Designing a minibinder for a dinitrogenase iron-molybdenum cofactor biosynthesis domain

The target is a bacterial dinitrogenase iron-molybdenum cofactor biosynthesis domain-containing protein.

Target sequence: MDNGWNNPMKTVLTIWNARIAPVFDVAGQALIVVSENGAALFEESLELNGVSAMAKIARLAEVQADVLICGAISRQALSAANASGIEVHSFISGDIREVLQAWLEGRLGEIAFAMPGCGPKQGGCRRRGRGRGKTEKAVS

Starting binder: SKLKQLAQVFLYLFEQGIPFETFEYIAEEFMEQDPELREKFRKFRRGMKRNFKNGRRFREFIEEFMKELEEED

Computed backbone of the complex, before any changes:
């Protein structure tokens, strides 16, 4: 459905057992949510089972996903999503309904939705590079 | 196999600098998803913790773990 004048956002969340799937690369199911002005318009299931991580990204691109909300994701899959113009919010955890509500309300950056050990930044589980000085492990 | 795929993904995540606490969280989610693999995950977690500080050792651990999974099938 192409309205041309409206730009509803299409967000895909990978799912396992009513939660964000812990690893995108092996996730079998996703929820497509079409939203506008912070309100969900409708939802649709998307099957991702039985295909490679790269094929999963191709399916997201095929359905014209604007945003992916997922758990852990490999560098290769992340790069493919970005190359397809998909904005990725990774290392997200929690109940699908709570995560979706937070996303629609602009609250997905809250620490409650980050996987343990990750910072509050959206888009990954990385600490900003520190120079030298205090020793902080790059992985924490 | 899910465990082999998980191990390969964990190697990629390790190279990205992901904190060990995050690996523990992901492993726990997988144990809840497939309880029959719980013992293998417990061994896997211990091995990851032992080898996490050394990238060469961590890669070798992951490769050995994947090999053991193939032999147990």
């Amino acid at each position: 459905m192409d309205n041309g004048w409206n730009n509803p956002m299409k967000t895909v969340l990978t799912i396992w057992n009513a939660r964000i799937a812990p690893v995108f690369d092996v996730a079998g199911q996703a929820l497509i949510v079409v939203s506008e002005n912070g309100a969900a318009l409708f939802e649709e299931s998307l099957e991702l089972n039985g295909v490679s991580a790269m094929a999963k990204i191709a399916r997201l691109a095929e359905v014209q996903a604007d945003v992916l909300i997922c758990g852990a994701i490999s560098r290769q899959a992340l790069s493919a999503a970005n190359a397809s113009g998909i904005e990725v919010h990774s290392f997200i955890s929690g109940d699908i309904r709570e995560v979706l509500q937070a996303w629609l309300e602009g609250r997905l950056g809250e620490i409650a939705f980050a996987m343990p050990g990750c910072g509050p930044k959206q888009g990954g589980c990385r600490r900003r590079g520190r120079g030298r000085g205090k020793t902080e492990k790059a992985v924490s | 196999s899910k465990l082999k795929q998980l191990a390969q993904v964990f190697l990629y995540l390790f190279e990205q600098g992901i904190p060990f606490e995050t690996f523990e969280y992901i492993a726990e989610e997988f144990m809840e998803q497939d309880p029959e693999l719980r013992e293998k995950f417990r061994k896997f977690r211990r091995g990851m913790k032992r080898n996490f500080k050394n990238g060469r050792r961590f890669r070798e651990f992951i490769e050995e773990f994947m090999k053991e999974l193939e032999e147990e099938d």

All structures and binding effects described here are computed predictions, not measurements.

The first baseline is the starting binder, whose loop residue Ile18 touches target Phe91 and Cys125 while Pro19 rests on target Gly117. Would tryptophan in place of Ile18 and serine in place of Pro19 leave predicted binding unaffected?

Prediction: No, binding drops. The tryptophan keeps target Phe91 but trades Cys125 for Cys118 and Gly119, and the serine only grazes Gly117. Extra bulk or a looser loop may be responsible.

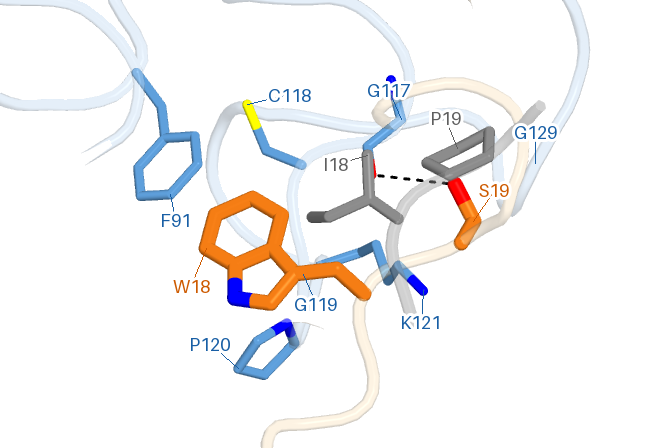
Tryptophan in place of Ile18 and serine in place of Pro19, with old side chains gray, new ones orange, and target residues, including Phe91 and Gly117, blue. Each close-up shows one of several predicted models, with close polar atoms joined by dashes; the description keeps to bonds found in a majority of the models.

Binder Glu21 touches target Pro116 and Gly117, while binder Tyr25 hydrogen-bonds to target Arg19 and covers Ser93, Met115 and Pro116. Do tyrosine in place of Glu21 and threonine in place of Tyr25 make a weaker predicted binder?

Prediction: Yes, much weaker. The mutant has no reliably modelled position on the target. Threonine is plausibly too short to replace the tyrosine ring, though either replacement could contribute.

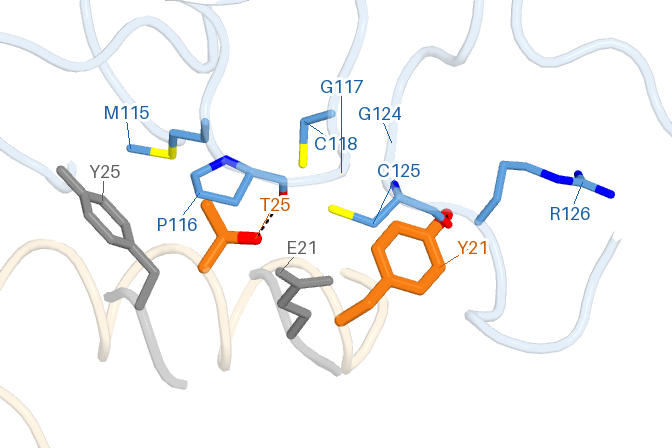
Threonine in place of Tyr25 and tyrosine in place of Glu21, with target Met115, Pro116 and Gly117.

Suppose we put valine in place of Glu21, beside target Pro116 and Gly117, and tryptophan in place of Phe20, which lacks lasting target contact. What happens to binding?

Prediction: Binding stays about level, and the baseline stands. The valine keeps only target Pro116, and the tryptophan stays off the interface. The glutamate appears dispensable.

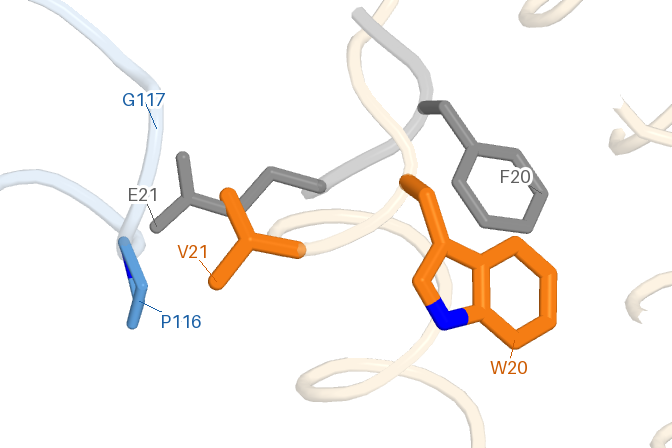
Valine in place of Glu21 and tryptophan in place of Phe20, with target Pro116 and Gly117.

Binder Leu13, in the first helix, lies against target Ala72 and Phe91. Does arginine in place of Leu13, with leucine in place of Glu21, weaken or strengthen binding?

Prediction: It weakens. The arginine hydrogen-bonds to the backbone of target Ile73 but loses Ala72, while the new leucine keeps the glutamate's contacts. One hydrogen bond may not repay the cost of putting a charge in a nonpolar patch.

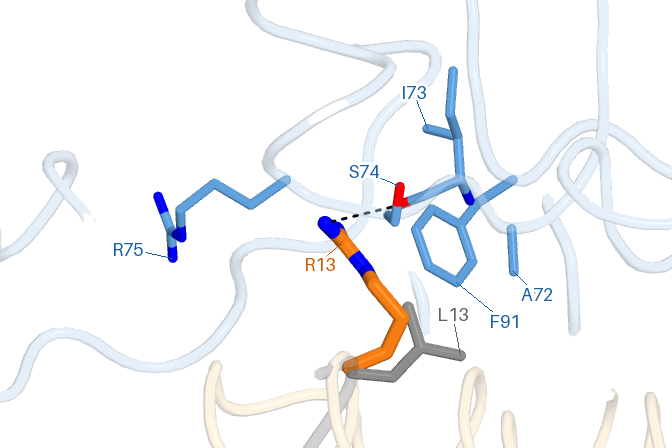
Arginine in place of Leu13, with target Ala72, Ile73 and Phe91.

One turn from Leu13, binder Val9 touches target Val23 and Asp25. Is it true that serine in place of Val9 and phenylalanine in place of Leu13 leave binding unaffected?

Prediction: No, binding rises, and this mutant becomes the baseline. The ring spans target Val23, Ala72, Ile73 and Ser74, while the serine makes little contact. Broader nonpolar packing is a likely reason, though the replacements come together.

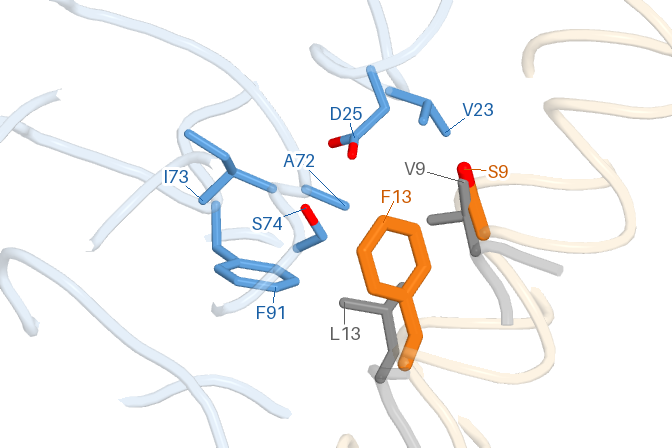
Phenylalanine in place of Leu13 and serine in place of Val9, with target Val23, Asp25, Ala72 and Ile73.

Binder Tyr12 touches target Ser74, and binder Glu29 forms a salt bridge with target Arg19 while touching Pro22. Do histidine in place of Tyr12 and asparagine in place of Glu29 make a weaker binder?

Prediction: Yes, weaker. The histidine loses regular contact, and target Arg19 loses both the salt bridge and its hydrogen bond with binder Tyr25. A short, neutral asparagine probably cannot hold that arginine in position.

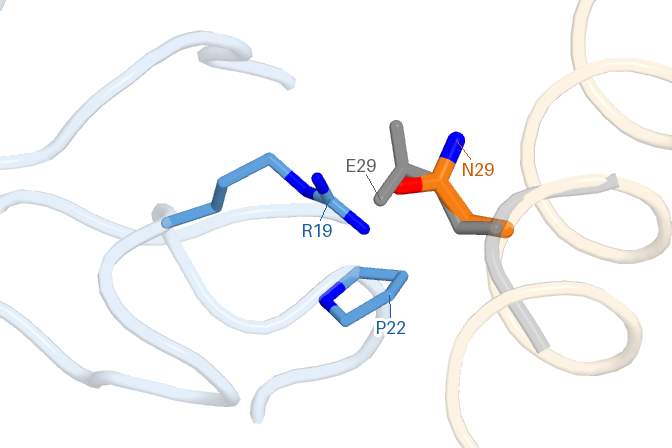
Asparagine in place of Glu29, with target Arg19 and Pro22.

Now take aspartate in place of Tyr12, which meets target Ser74, and valine in place of Ile18, which meets target Phe91 and Cys125. What happens to binding?

Prediction: Binding increases, and both replacements join the baseline. The aspartate makes a salt bridge to target Arg75 and hydrogen-bonds to its backbone, and binder Glu15 also pairs with that arginine. The valine preserves the loop contacts. Charge pairing may help, but so may the smaller loop residue.

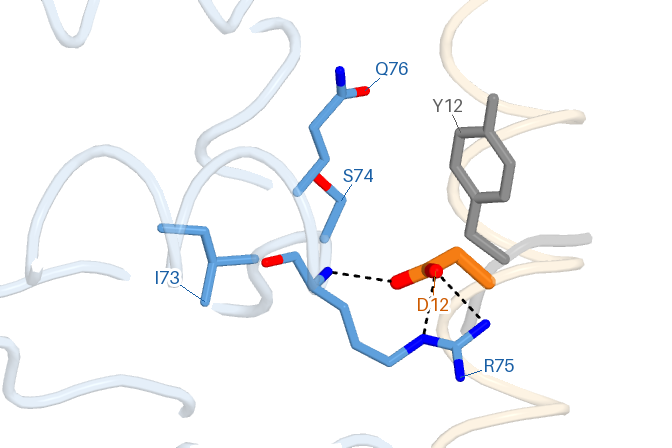
Aspartate in place of Tyr12, with target Ser74 and Arg75.

Binder Leu6 sits on target Val23 and Val26, and binder Glu29 still pairs with target Arg19. Do lysine in place of Leu6 and tyrosine in place of Glu29 weaken or strengthen binding?

Prediction: They weaken it. The tyrosine reaches target Trp16, Pro22, Val23 and Val26, but Arg19 again loses its polar partners, and the lysine gives up Val23. The added packing apparently cannot offset those losses.

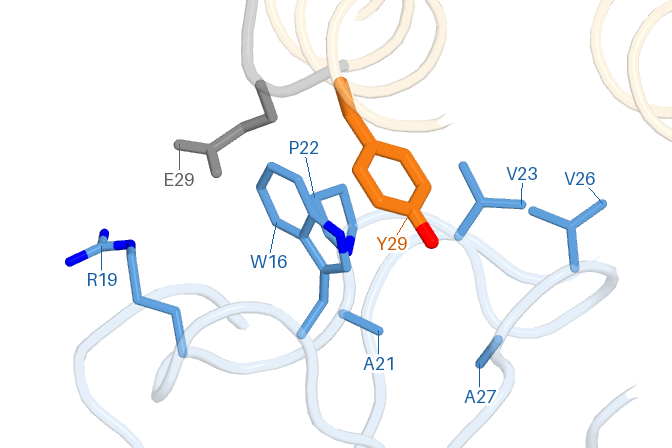
Tyrosine in place of Glu29, with target Trp16, Arg19 and Pro22.

Binder Val18 touches target Phe91 and Cys125, and binder Ile26 touches target Val23 and Met115. Would glutamate in place of Val18 and leucine in place of Ile26 leave binding unaffected?

Prediction: No, binding drops. The leucine adds target Pro22 and Ala72, but binder Asp12 lets go of target Arg75. The glutamate keeps the valine's nonpolar neighbours, which probably suit its charge poorly.

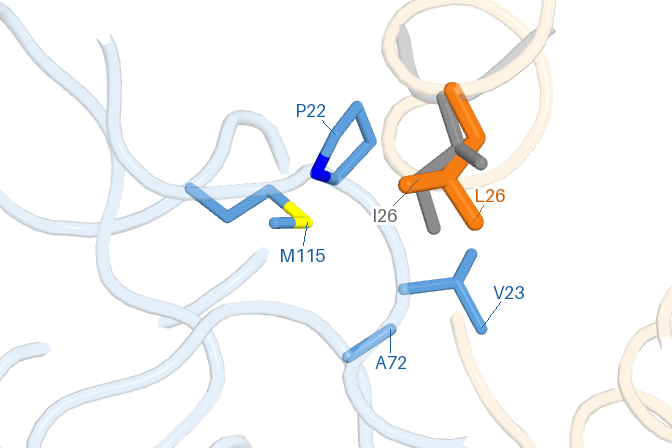
Leucine in place of Ile26, with target Pro22, Val23, Ala72 and Met115.

Binder Ser9 only brushes target Val23 and Asp25, and binder Gly55, in the fourth helix, is off the interface. Do valine in place of Ser9 and proline in place of Gly55 make a weaker binder?

Prediction: No, binding is essentially unchanged, and neither is kept. The restored valine touches target Asp25 without evident benefit, suggesting that binder Phe13 accounts for the earlier gain it shares with Ser9.

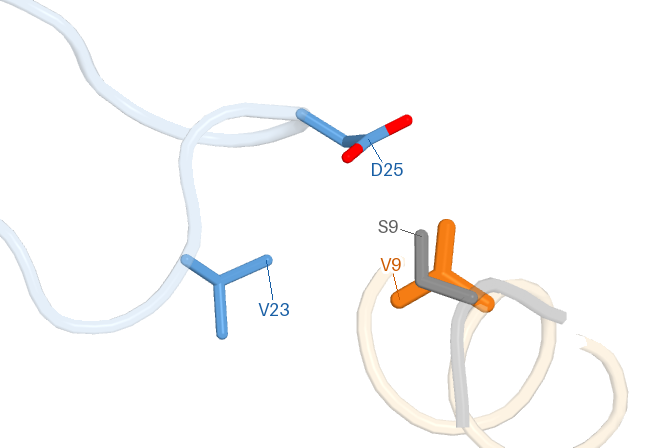
Valine in place of Ser9, with target Val23 and Asp25.

In the binder's second helix, Ile26 and Phe30 together cover target Pro22, Val23, Val26 and Met115. What happens to binding with glycine in place of Ile26 and valine in place of Phe30?

Prediction: Binding decreases. Both smaller residues scarcely reach the target. Lost hydrophobic packing is the likely cause, and glycine may also loosen the helix.

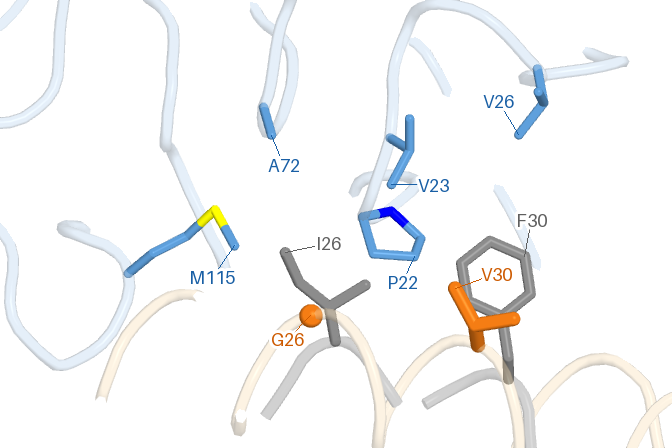
Valine in place of Phe30 and glycine in place of Ile26, with target Pro22, Val23 and Met115.

Binder Lys2 grazes target Val26, while binder Asp12 engages target Ser74 and Arg75. Do phenylalanine in place of Lys2 and glutamine in place of Asp12 weaken or strengthen binding?

Prediction: Neither, it holds about steady, and the baseline stays. The salt bridges to target Arg75 disappear, but binder Gln16 bonds to that arginine's backbone and the phenylalanine settles on target Val26. Either these contacts compensate or the bridges contribute little.

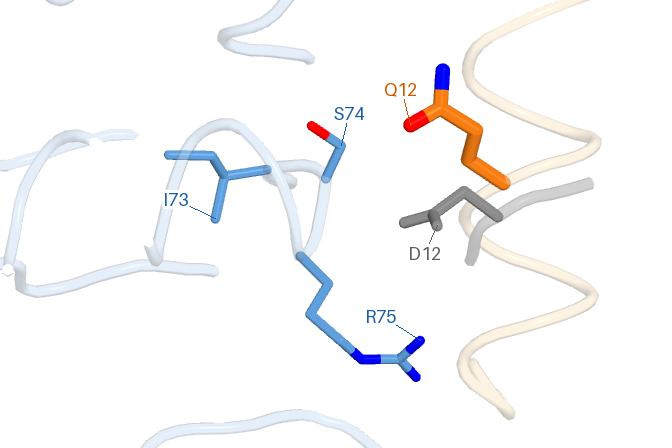
Glutamine in place of Asp12, with target Ser74 and Arg75.

Binder Glu21 still touches target Pro116 and Gly117, whereas binder Phe61 has no regular target partner. Is it true that lysine in place of Glu21 and valine in place of Phe61 leave binding unaffected?

Prediction: No, binding rises, and both enter the baseline. The lysine touches only target Gly117, the valine remains off the interface, and binder Gln5 gains a hydrogen bond to the backbone of target Ala53. These contacts do not clearly explain the gain.

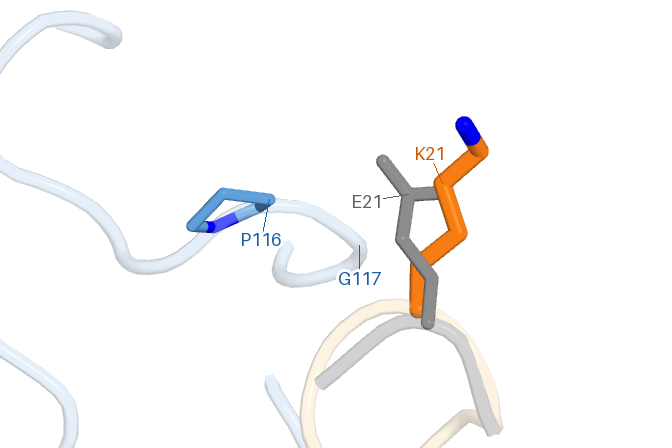
Lysine in place of Glu21, with target Pro116 and Gly117.

Binder Lys2 now rests on target Val26. Binder Gln16 touches target Arg75 and hydrogen-bonds to Arg126 and the Ile73 backbone. Do isoleucine in place of Lys2 and glycine in place of Gln16 make a weaker binder?

Prediction: Yes, weaker. The isoleucine keeps target Val26, but the glycine loses the glutamine's hydrogen bonds, and binder Gln5 loses its bond to target Ala53. Either loss could matter.

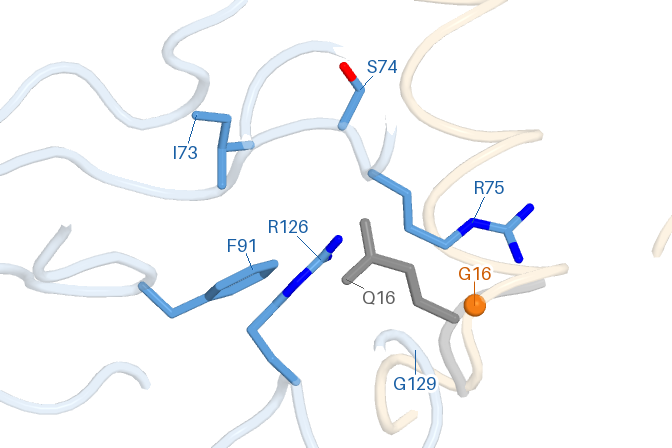
Glycine in place of Gln16, with target Ile73, Arg75 and Arg126.

Consider glutamate in place of Gln5, the partner of target Ala53, and leucine in place of Lys40, which is outside the interface. What happens to binding?

Prediction: Binding decreases. The glutamate keeps the backbone bond and touches target Val26 and Ser52, but lies close to target Asp25. Repulsion between the negative charges is a likely reason.

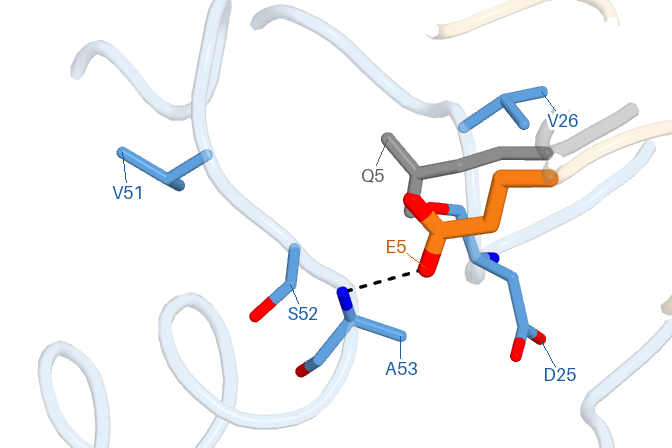
Glutamate in place of Gln5, with target Asp25, Val26 and Ala53.

Binder Gln33 touches target Trp16 and hydrogen-bonds to Asn17, while binder Gln16 bonds to target Ile73 and Arg126. Do leucine in place of Gln33 and glycine in place of Gln16 weaken or strengthen binding?

Prediction: They weaken it. The leucine meets target Trp16 and Pro22, but both glutamines' hydrogen bonds are gone. Nonpolar contact seems an inadequate substitute.

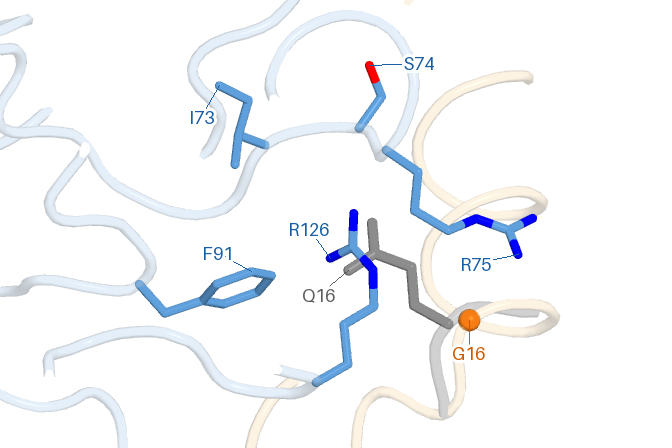
Glycine in place of Gln16, with target Ile73, Ser74 and Arg126.

Binder Glu60, unlike Gln16, makes no lasting target contact. Would alanine in place of Glu60, together with glycine in place of Gln16, leave binding unaffected?

Prediction: Yes, essentially unaffected, and neither is kept. The glycine again forfeits the bonds to target Ile73 and Arg126. Unless the alanine compensates, those bonds are dispensable, which points to the accompanying replacements at binder positions 2 and 33 in the earlier drops.

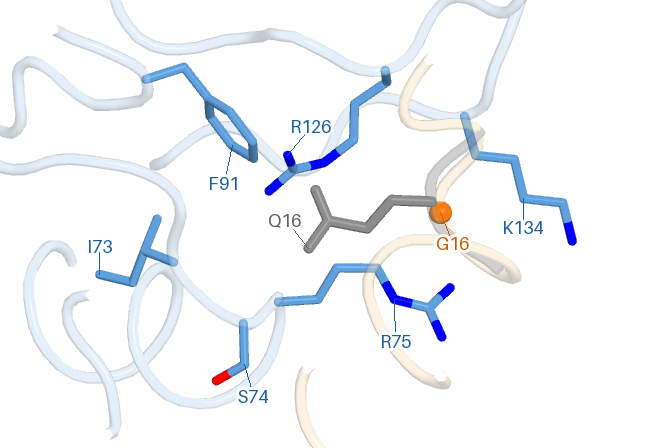
Glycine in place of Gln16, with target Arg75, Phe91 and Arg126.

Binder Lys2 touches target Val26, while binder Lys53 sits in a loop off the interface. Do isoleucine in place of Lys2 and glycine in place of Lys53 make a weaker binder?

Prediction: Yes, weaker. Contact with target Val26 persists, but binder Gln5 again loses its bond to target Ala53. The repetition suggests that isoleucine disturbs the start of the helix, though the glycine may contribute.

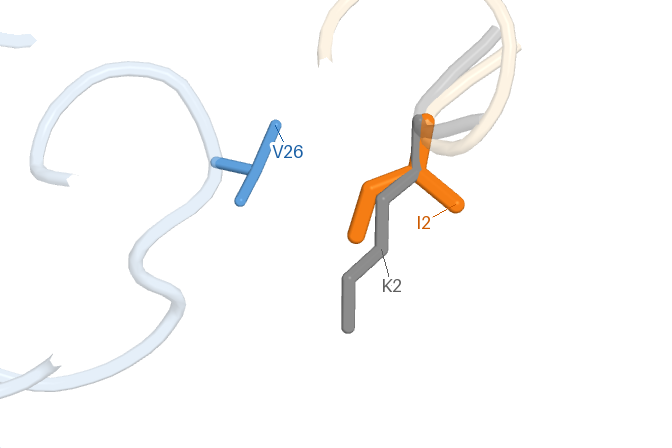
Isoleucine in place of Lys2, with target Val26.

The best design carries Ser9, Asp12, Phe13, Val18, Lys21 and Val61. It is predicted to bind far better than the starting binder, with a confidently modelled interface.

Final binder: SKLKQLAQSFLDFFEQGVPFKTFEYIAEEFMEQDPELREKFRKFRRGMKRNFKNGRRFREVIEEFMKELEEED

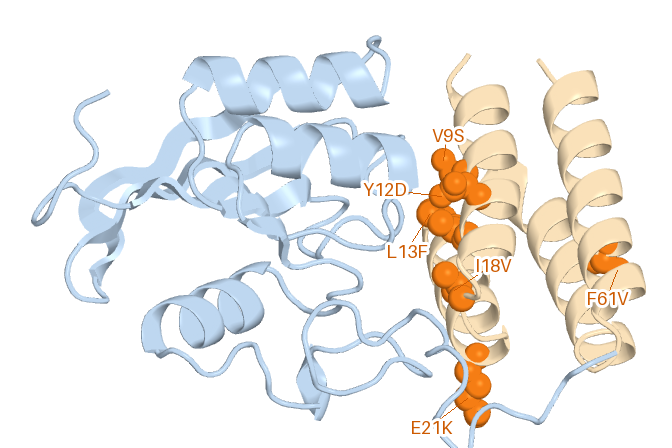
The final complex, with the target pale blue, the binder pale orange, and side chains that differ from the start as orange spheres.

The predictions favor a hydrophobic centre: binder Phe13 against target Val23, Ala72 and Ile73, substantial nonpolar residues at binder positions 6, 26 and 30, and a compact Val18 beside Pro19 in the binder's loop. Around it they favor binder Tyr25 and Glu29 holding target Arg19, and neutral glutamines at positions 5 and 33 bonding to target Ala53 and Asn17. Binder Asp12 suits target Arg75, although its salt bridge appears replaceable. Binder Thr22 hydrogen-bonds to the backbone of target Pro116, but its importance is untested. Binder positions 9, 16 and 21 seem more tolerant.

Because replacements come in pairs, these assignments remain inferences. On that evidence, the predictions favor avoiding charge at binder positions 13 and 18, a bulky residue at 18, an acid at 5, isoleucine at 2, smaller side chains at 25, 26 and 30, and any replacement that deprives target Arg19 of its partners.